# Design review: a minibinder against a Nocardia primase/polymerase domain protein

The target is a DNA primase/polymerase bifunctional N-terminal domain-containing protein from Nocardia, and the sequence shown may be a single domain of it.

Target sequence: MNVEKLRTVEDWVAFYRHEYTLPVTERGGFVMLPVTSRIGVVHLPTVRAERVRHCLTEQGTAGPMLARQIRWSFLVVPDSRPGVQVLDVLNRLDIGIPGVGSAVMLPTGLGRWTREGCHWVVPPSRDNELPPLSVVITTALAVGAGGED

Starting design, 82 residues: SIAYRKFLKVLARGLVGPYSAKEFIELARKHLTKKDVEEVMSPEGKKNFKDYVSKHPKELRGILKKLFSDLEKALKKGAFNN

In silico complex, binder last:
Amino acid sequence: MNVEKLRTVEDWVAFYRHEYTLPVTERGGFVMLPVTSRIGVVHLPTVRAERVRHCLTEQGTAGPMLARQIRWSFLVVPDSRPGVQVLDVLNRLDIGIPGVGSAVMLPTGLGRWTREGCHWVVPPSRDNELPPLSVVITTALAVGAGGED
Amino acid sequence: SIAYRKFLKVLARGLVGPYSAKEFIELARKHLTKKDVEEVMSPEGKKNFKDYVSKHPKELRGILKKLFSDLEKALKKGAFNN
Repeated sequence: MNVEKLRTVEDWVAFYRHEYTLPVTERGGFVMLPVTSRIGVVHLPTVRAERVRHCLTEQGTAGPMLARQIRWSFLVVPDSRPGVQVLDVLNRLDIGIPGVGSAVMLPTGLGRWTREGCHWVVPPSRDNELPPLSVVITTALAVGAGGED
Repeated sequence: SIAYRKFLKVLARGLVGPYSAKEFIELARKHLTKKDVEEVMSPEGKKNFKDYVSKHPKELRGILKKLFSDLEKALKKGAFNN
């Protein structure tokens, strides 16, 4: 499908579903990806997210990554539910894991400038090989952001 | 090393999920051979693990050390023997 011909939100929903195999829906004029038991999201602060991208790329396990205003969103397989001790640390580090039933907004455009204010750093593909949530979280915990514990 | 990379994936699930020692060892047995665990428990593997632990927030280091200890105990008890 030619991206230059995508005009409406409905066009973009079809594009995401067909070309990226992501089960998006339209909500209020935006393309939304529901968080489910099969596709989850981890939000990381930008500096930490850049370090995690480097590590995952070196390991050959990088999946789609979306830059927002002050955090990146990583698409993951939800292979674990973090326990209280891990959640407390994640909260301290401003790392978010939206729950099943929530949704995240995706850009209507493949460039850096979109009306949603977010863009793909690592775009999806037709055959998305998503890293496990546990791997993304442990990587995020191990990289530190400029000497943070 | 291939064994250490496999171990880190198992360790990630053990750290993030609230697994009992038994559940963690069952998970480890699904993904790691005896040779893998022996390599992880080698002097070089133990040095790599110590460095890995030091990179984590202090609050989580005890959990990581316990998971490693549980794996070592399980190896010694023959949990990875066929």

Nothing here is measured: every structure and every effect on binding is a computed prediction.

The starting design meets the target with two regions. On binder helix 1, Ala12 and Leu15 rest against the target helix carrying Ser134, Val135 and Thr138. Nearby, Arg13 forms a salt bridge with target Asp79, and Val16 sits between that helix and the target's Asp79–Gly83 loop.

The second region runs from binder Lys55, on helix 4, through a short loop into helix 5. Lys55, His56 and Pro57 together cover target Leu141 and Ala142, while binder Glu59, Leu60 and Ile63 lie along the target helix spanning Val84 to Arg92. Each round mutates the best design so far, called the parent, and is judged against it.

## The nonpolar contacts at binder positions 16 and 60

Round 1. With Val16Trp installed, the design is predicted to be a far inferior binder. The parent's valine nestles against target Ser80, Pro82, Ser134 and Ile137, and its backbone hydrogen-bonds to that of Gly83. With tryptophan, the binder cannot be placed reliably on the target. The indole ring is probably too large for the space between loop and helix.

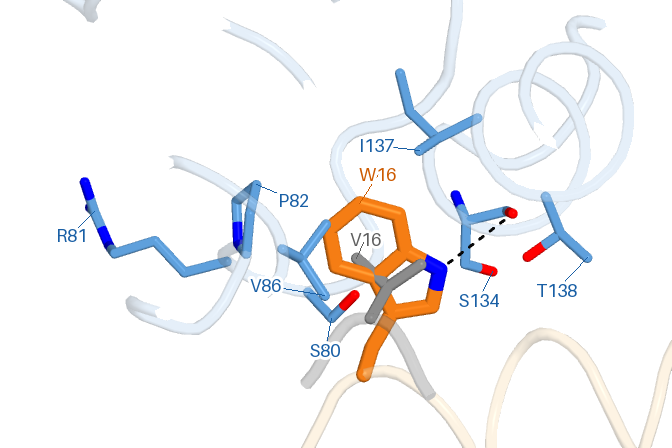
Val16Trp near target Ser80, Pro82, Ser134 and Ile137, with the old side chain in gray, the new one in orange and target residues in blue. These views use one predicted model apiece and draw its polar contacts as dashes; the discussion ignores those that don't recur across predictions.

Round 2. If Val16Arg is introduced, binding is expected to be severely impaired. Again no dependable bound arrangement emerges. Arginine presumably brings both excess length and a charge that is costly to bury where valine fits. Val16 stays.

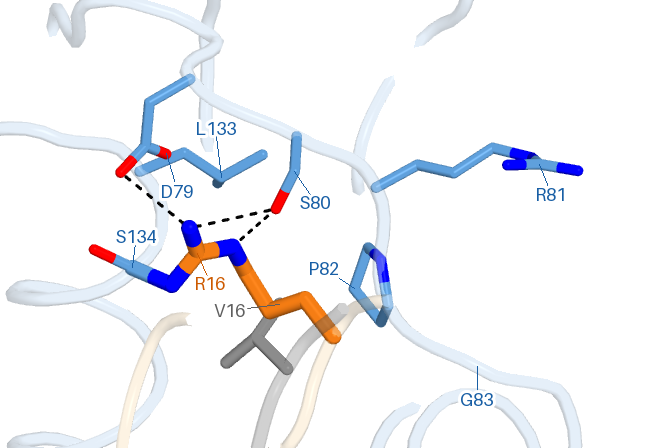
Val16Arg beside target Asp79 through Gly83, Leu133 and Ser134.

Round 3. The Leu60Pro mutation sharply decreases predicted affinity. From helix 5, leucine spans two target helices, touching Val86 and Val89 on one and Leu141 on the other. The proline variant has no well-defined binding mode. Proline lacks both leucine's reach and a backbone NH, so it may spoil the packing and distort the helix. Leu60 stays.

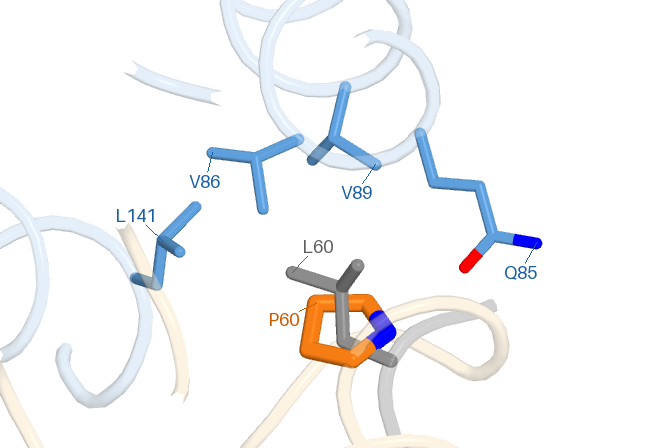
Leu60Pro with target Gln85, Val86, Val89 and Leu141.

## The edge of helix 1 and the binder's C-terminal end

Round 4. Lys9Tyr is a predicted improvement on the parent. Lysine at this helix 1 position has no lasting contact with the target, whereas tyrosine lies against target Pro132 and Val135. Binder Arg13 also gains a hydrogen bond to target Ser80. The ring plausibly helps by covering a nonpolar patch, and Tyr9 is carried forward.

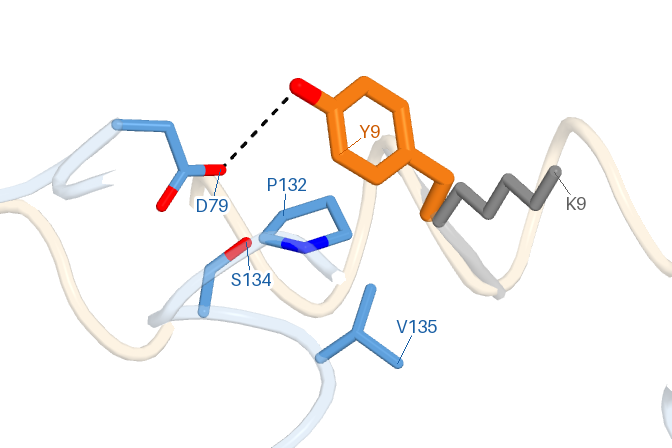
Lys9Tyr near target Asp79, Pro132, Ser134 and Val135.

Round 5. With Lys76Ala and Gly78Glu installed together, the design is modelled as an inferior binder. Position 76 in helix 5 and position 78 in the following loop make no steady target contact before or after, so the contacts do not explain the loss. Neither mutation is kept.

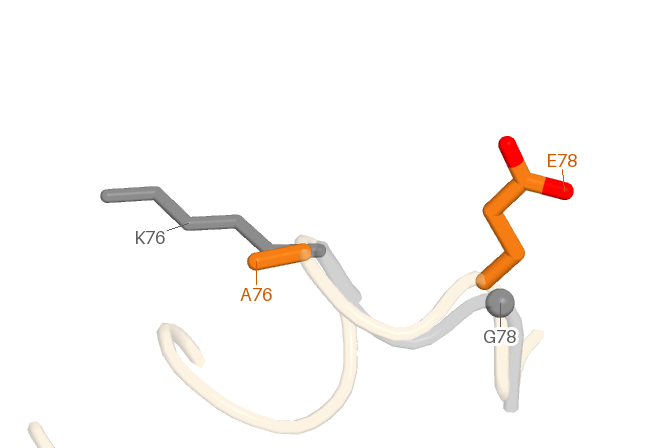
Lys76Ala and Gly78Glu, with no target residue close enough to draw.

Round 6. If Tyr9Asn is introduced, the computed verdict is weaker binding. Asparagine loses target Pro132 and only grazes Val135. Binder Arg13 also gives up its hydrogen bond to target Ser80, and binder Leu15 its contact with target Thr138. A short polar side chain seems a poor substitute for the ring on this patch, so Tyr9 remains.

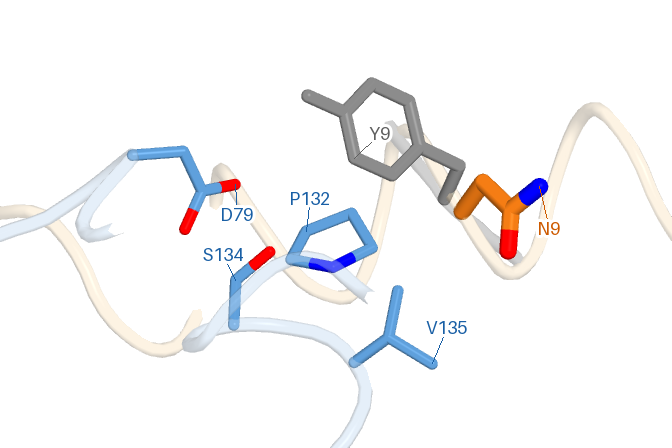
Tyr9Asn near target Asp79, Pro132, Ser134 and Val135.

## Contacts around target Ala142, Asp79 and Val89

Round 7. The Lys55Met mutation in helix 4 decreases predicted affinity. Both side chains rest on target Ala142, leaving no contact change to account for the result. Lysine's charge may suit the surroundings, which include target Asp149, although no salt bridge is seen. The parent is unchanged.

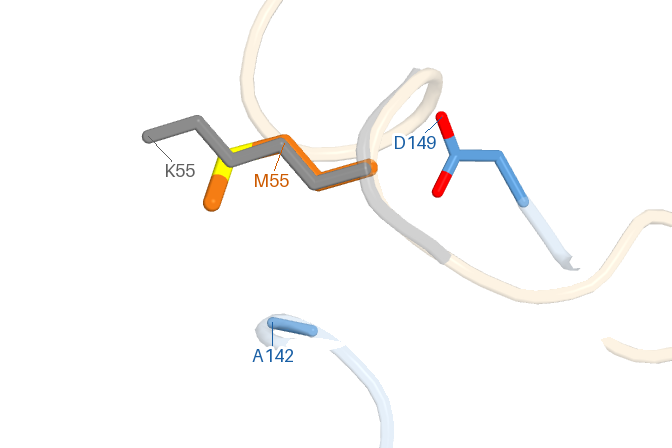
Lys55Met with target Ala142 and Asp149.

Round 8. Arg13Lys is a predicted regression from the parent. Lysine keeps the salt bridge to target Asp79 and hydrogen-bonds to its backbone, while binder Pro18 gains contact with target Gly83. However, arginine's packing against Asp79 and its hydrogen bond to target Ser80 are gone. Charge alone appears insufficient, perhaps because the broad guanidinium group can engage more of the loop. Arg13 stays.

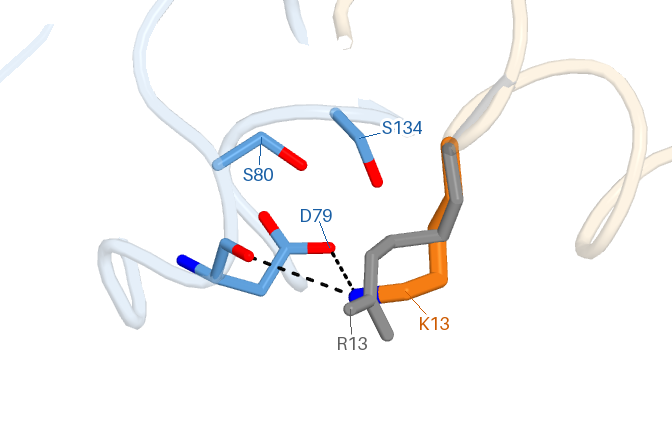
Arg13Lys with target Asp79, Ser80 and Ser134.

Round 9. With Leu60Tyr installed, the design is expected to bind far less well. Leucine's fit among target Val86, Val89 and Leu141 gives way to a complex too uncertain to interpret. Taken with the proline result, this suggests a site sensitive to shape, where a rigid ring with a polar tip is hard to accommodate. Leu60 is retained.

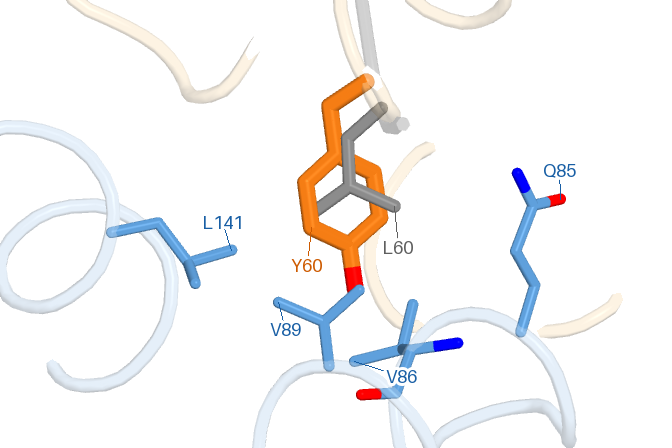
Leu60Tyr with target Gln85, Val86, Val89 and Leu141.

## Along the target from Pro132 to Ala142

Round 10. If Tyr9Val and Tyr19Phe are introduced together, predicted binding is impaired. Valine does not keep the contacts with target Pro132 and Val135. In the loop after helix 1, phenylalanine loses tyrosine's faint touch on target Asp79 and Ser80. Binder Arg13's hydrogen bond to Ser80 also disappears. The result agrees with round 6, but the two mutations' effects cannot be separated, and both are dropped.

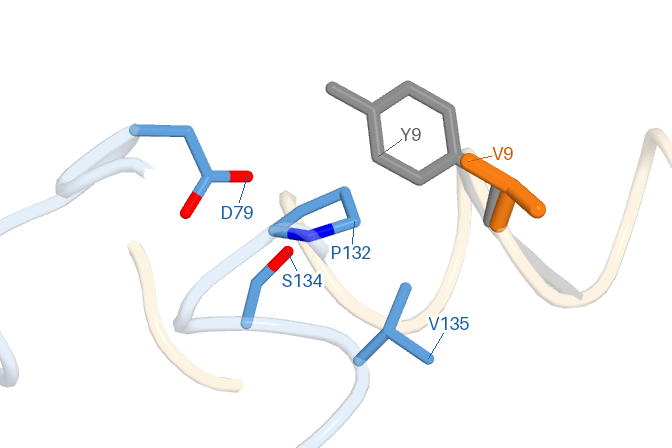
Tyr9Val near target Asp79, Pro132, Ser134 and Val135.

Round 11. The His56Phe mutation increases predicted affinity. From the loop between helices 4 and 5, histidine contacts target Leu141 and Ala142. Phenylalanine keeps both and adds target Thr138, although binder Leu15 loses its own contact there. A fully nonpolar ring likely matches these methyl-rich side chains better than imidazole does. The parent now carries Tyr9 and Phe56.

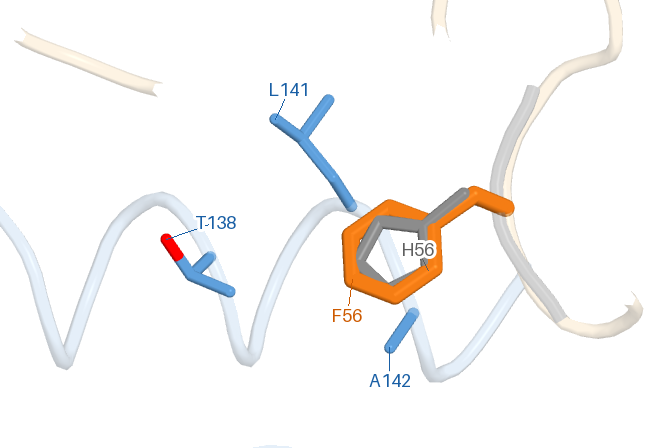
His56Phe against target Thr138, Leu141 and Ala142.

## Helix 1 and the target's Asp79–Gly83 loop

Round 12. Tyr9Arg with Val16Gly is a computed step back from the parent. Arginine only brushes target Thr61 and Val135. Glycine loses all of valine's packing, and the backbone hydrogen bond moves from target Gly83 to Arg81.

Elsewhere, binder Glu59 and Leu60 gain contacts with target Gln85, and binder Arg61 forms a salt bridge with target Asp149. These apparently fail to offset the packing lost on helix 1, though neither mutation can be blamed alone. Neither is kept.

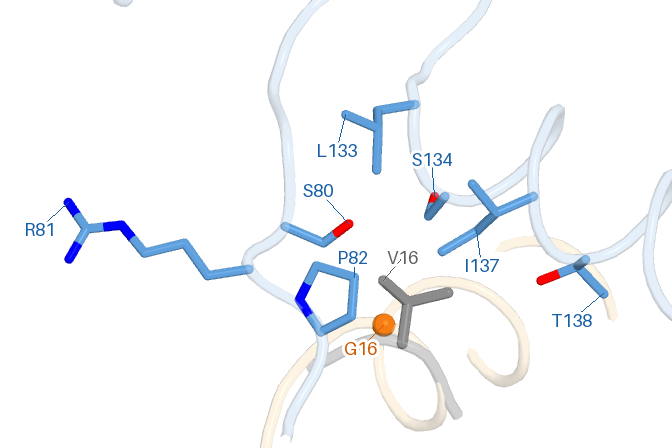
Val16Gly among target Ser80, Arg81, Pro82, Ser134 and Ile137.

Round 13. With Arg13Tyr installed, the design is predicted to be a much poorer binder. Tyrosine still leans on target Asp79 but makes neither the salt bridge nor the hydrogen bond to target Ser80, and binder Val16 loses its Ser80 contact too. Alongside round 8, this suggests that positive charge matters here and that arginine's shape adds something further. Arg13 remains.

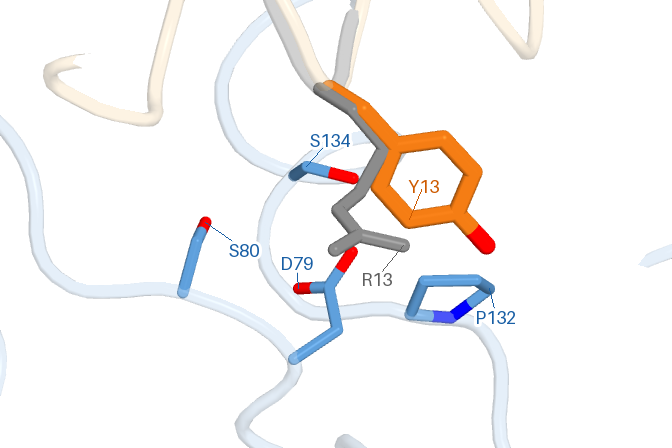
Arg13Tyr with target Asp79, Ser80, Pro132 and Ser134.

## The target surface at Thr138 and Ala142

Round 14. If Tyr52Phe and Phe56Tyr are introduced together, modelled binding is greatly impaired. Position 52 on helix 4 loses its marginal contact with target Thr138 and Ala142. Binder Tyr56 keeps phenylalanine's packing partners and adds a hydrogen bond to the backbone of target Thr138, while binder Tyr9 gains one to target Asp79.

The contacts do not readily explain so large a loss. Stripping water from the new hydroxyl may cost more than its bond repays, or the Tyr52 hydroxyl may support the binder's own structure. The parent stands.

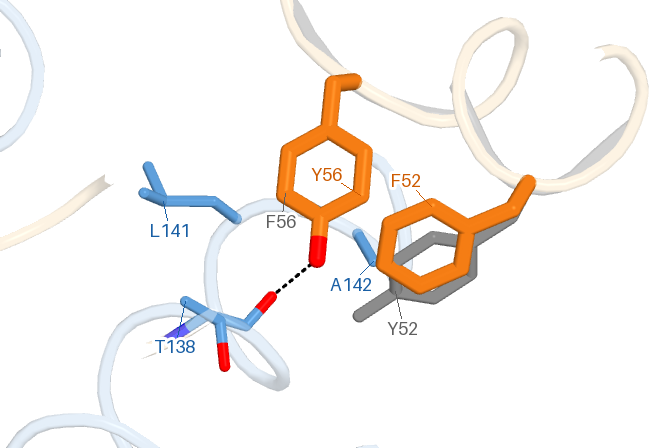
Phe56Tyr and Tyr52Phe near target Thr138, Leu141 and Ala142.

## The target helix from Val84 to Arg92

Round 15. Together, Tyr9Pro and Pro18Glu increase predicted affinity. Proline at position 9 gives up tyrosine's packing and only skims target Ser134 and Val135. In the loop after helix 1, the old Pro18 scarcely reaches target Arg81 and Gly83. Its replacement, Glu18, settles against target Gly83, Gln85 and Val86 and hydrogen-bonds to the backbone of Val84, Gln85 and Val86. Binder Gly17 gains a backbone hydrogen bond to target Ser80, while binder Leu15 and Val16 lose contact with target Val86 and Ser80, respectively.

The first turn of a helix exposes unpaired NH groups, which suit a carboxylate, so Glu18 probably caps the target helix. That could outweigh the loss of the tyrosine ring, but neither mutation is tested alone. Both are carried forward.

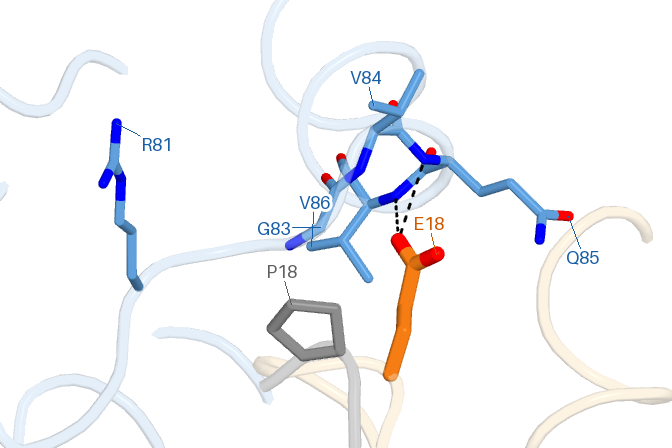
Pro18Glu with target Arg81, Gly83, Val84, Gln85 and Val86.

Round 16. Glu59Thr shows essentially no change from the parent in predicted binding. On helix 5, glutamate rests against target Val89 and forms a salt bridge with Arg92, whereas threonine makes only glancing contact with those residues and Gln85. The salt bridge may contribute little overall, as is common where water competes for the charges. The parent keeps Glu59.

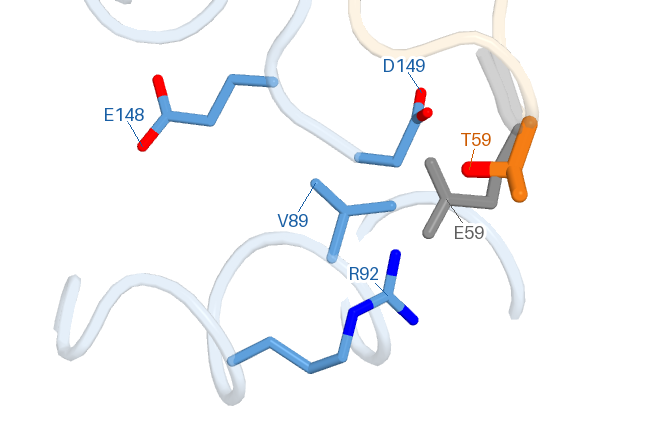
Glu59Thr with target Val89, Arg92, Glu148 and Asp149.

## The whole interface

The best design is the one from round 15. It differs from the start by Lys9Pro, Pro18Glu and His56Phe and is predicted to bind far better, with a confidently modelled interface.

Final sequence: SIAYRKFLPVLARGLVGEYSAKEFIELARKHLTKKDVEEVMSPEGKKNFKDYVSKFPKELRGILKKLFSDLEKALKKGAFNN

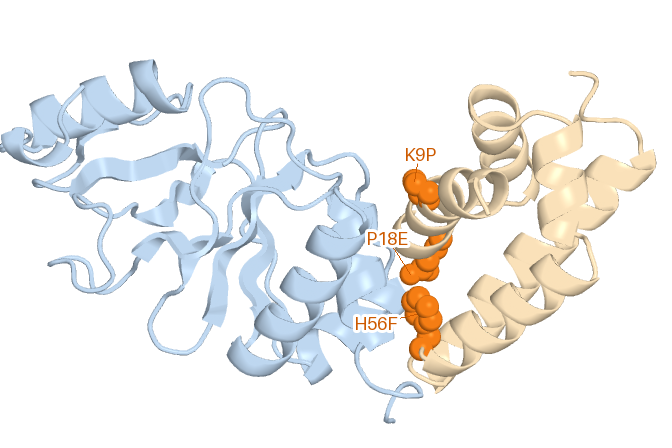
The whole final complex, with the target in pale blue, the binder in pale orange and the side chains that differ from the start as orange spheres.

## What this target wants from a binder

The predictions favor closely fitted aliphatic side chains at two binder positions: valine at 16, against target Pro82, Ser134 and Ile137, and leucine at 60, against target Val86, Val89 and Leu141. They prefer phenylalanine at 56, over target Thr138, Leu141 and Ala142, with lysine beside it at 55. At 13 they favor arginine facing target Asp79, although in the final model this contact is a hydrogen bond to the Asp79 backbone.

Glutamate at binder position 18, meeting the target backbone from Val84 to Val86, is favored in combination with Pro9. When position 9 changes alone, tyrosine does better than lysine or asparagine. Position 59 accepts threonine about as well as glutamate.

The predictions argue most strongly against tryptophan or arginine at 16, proline or tyrosine at 60, tyrosine at 13, and the pairing of Phe52 with Tyr56.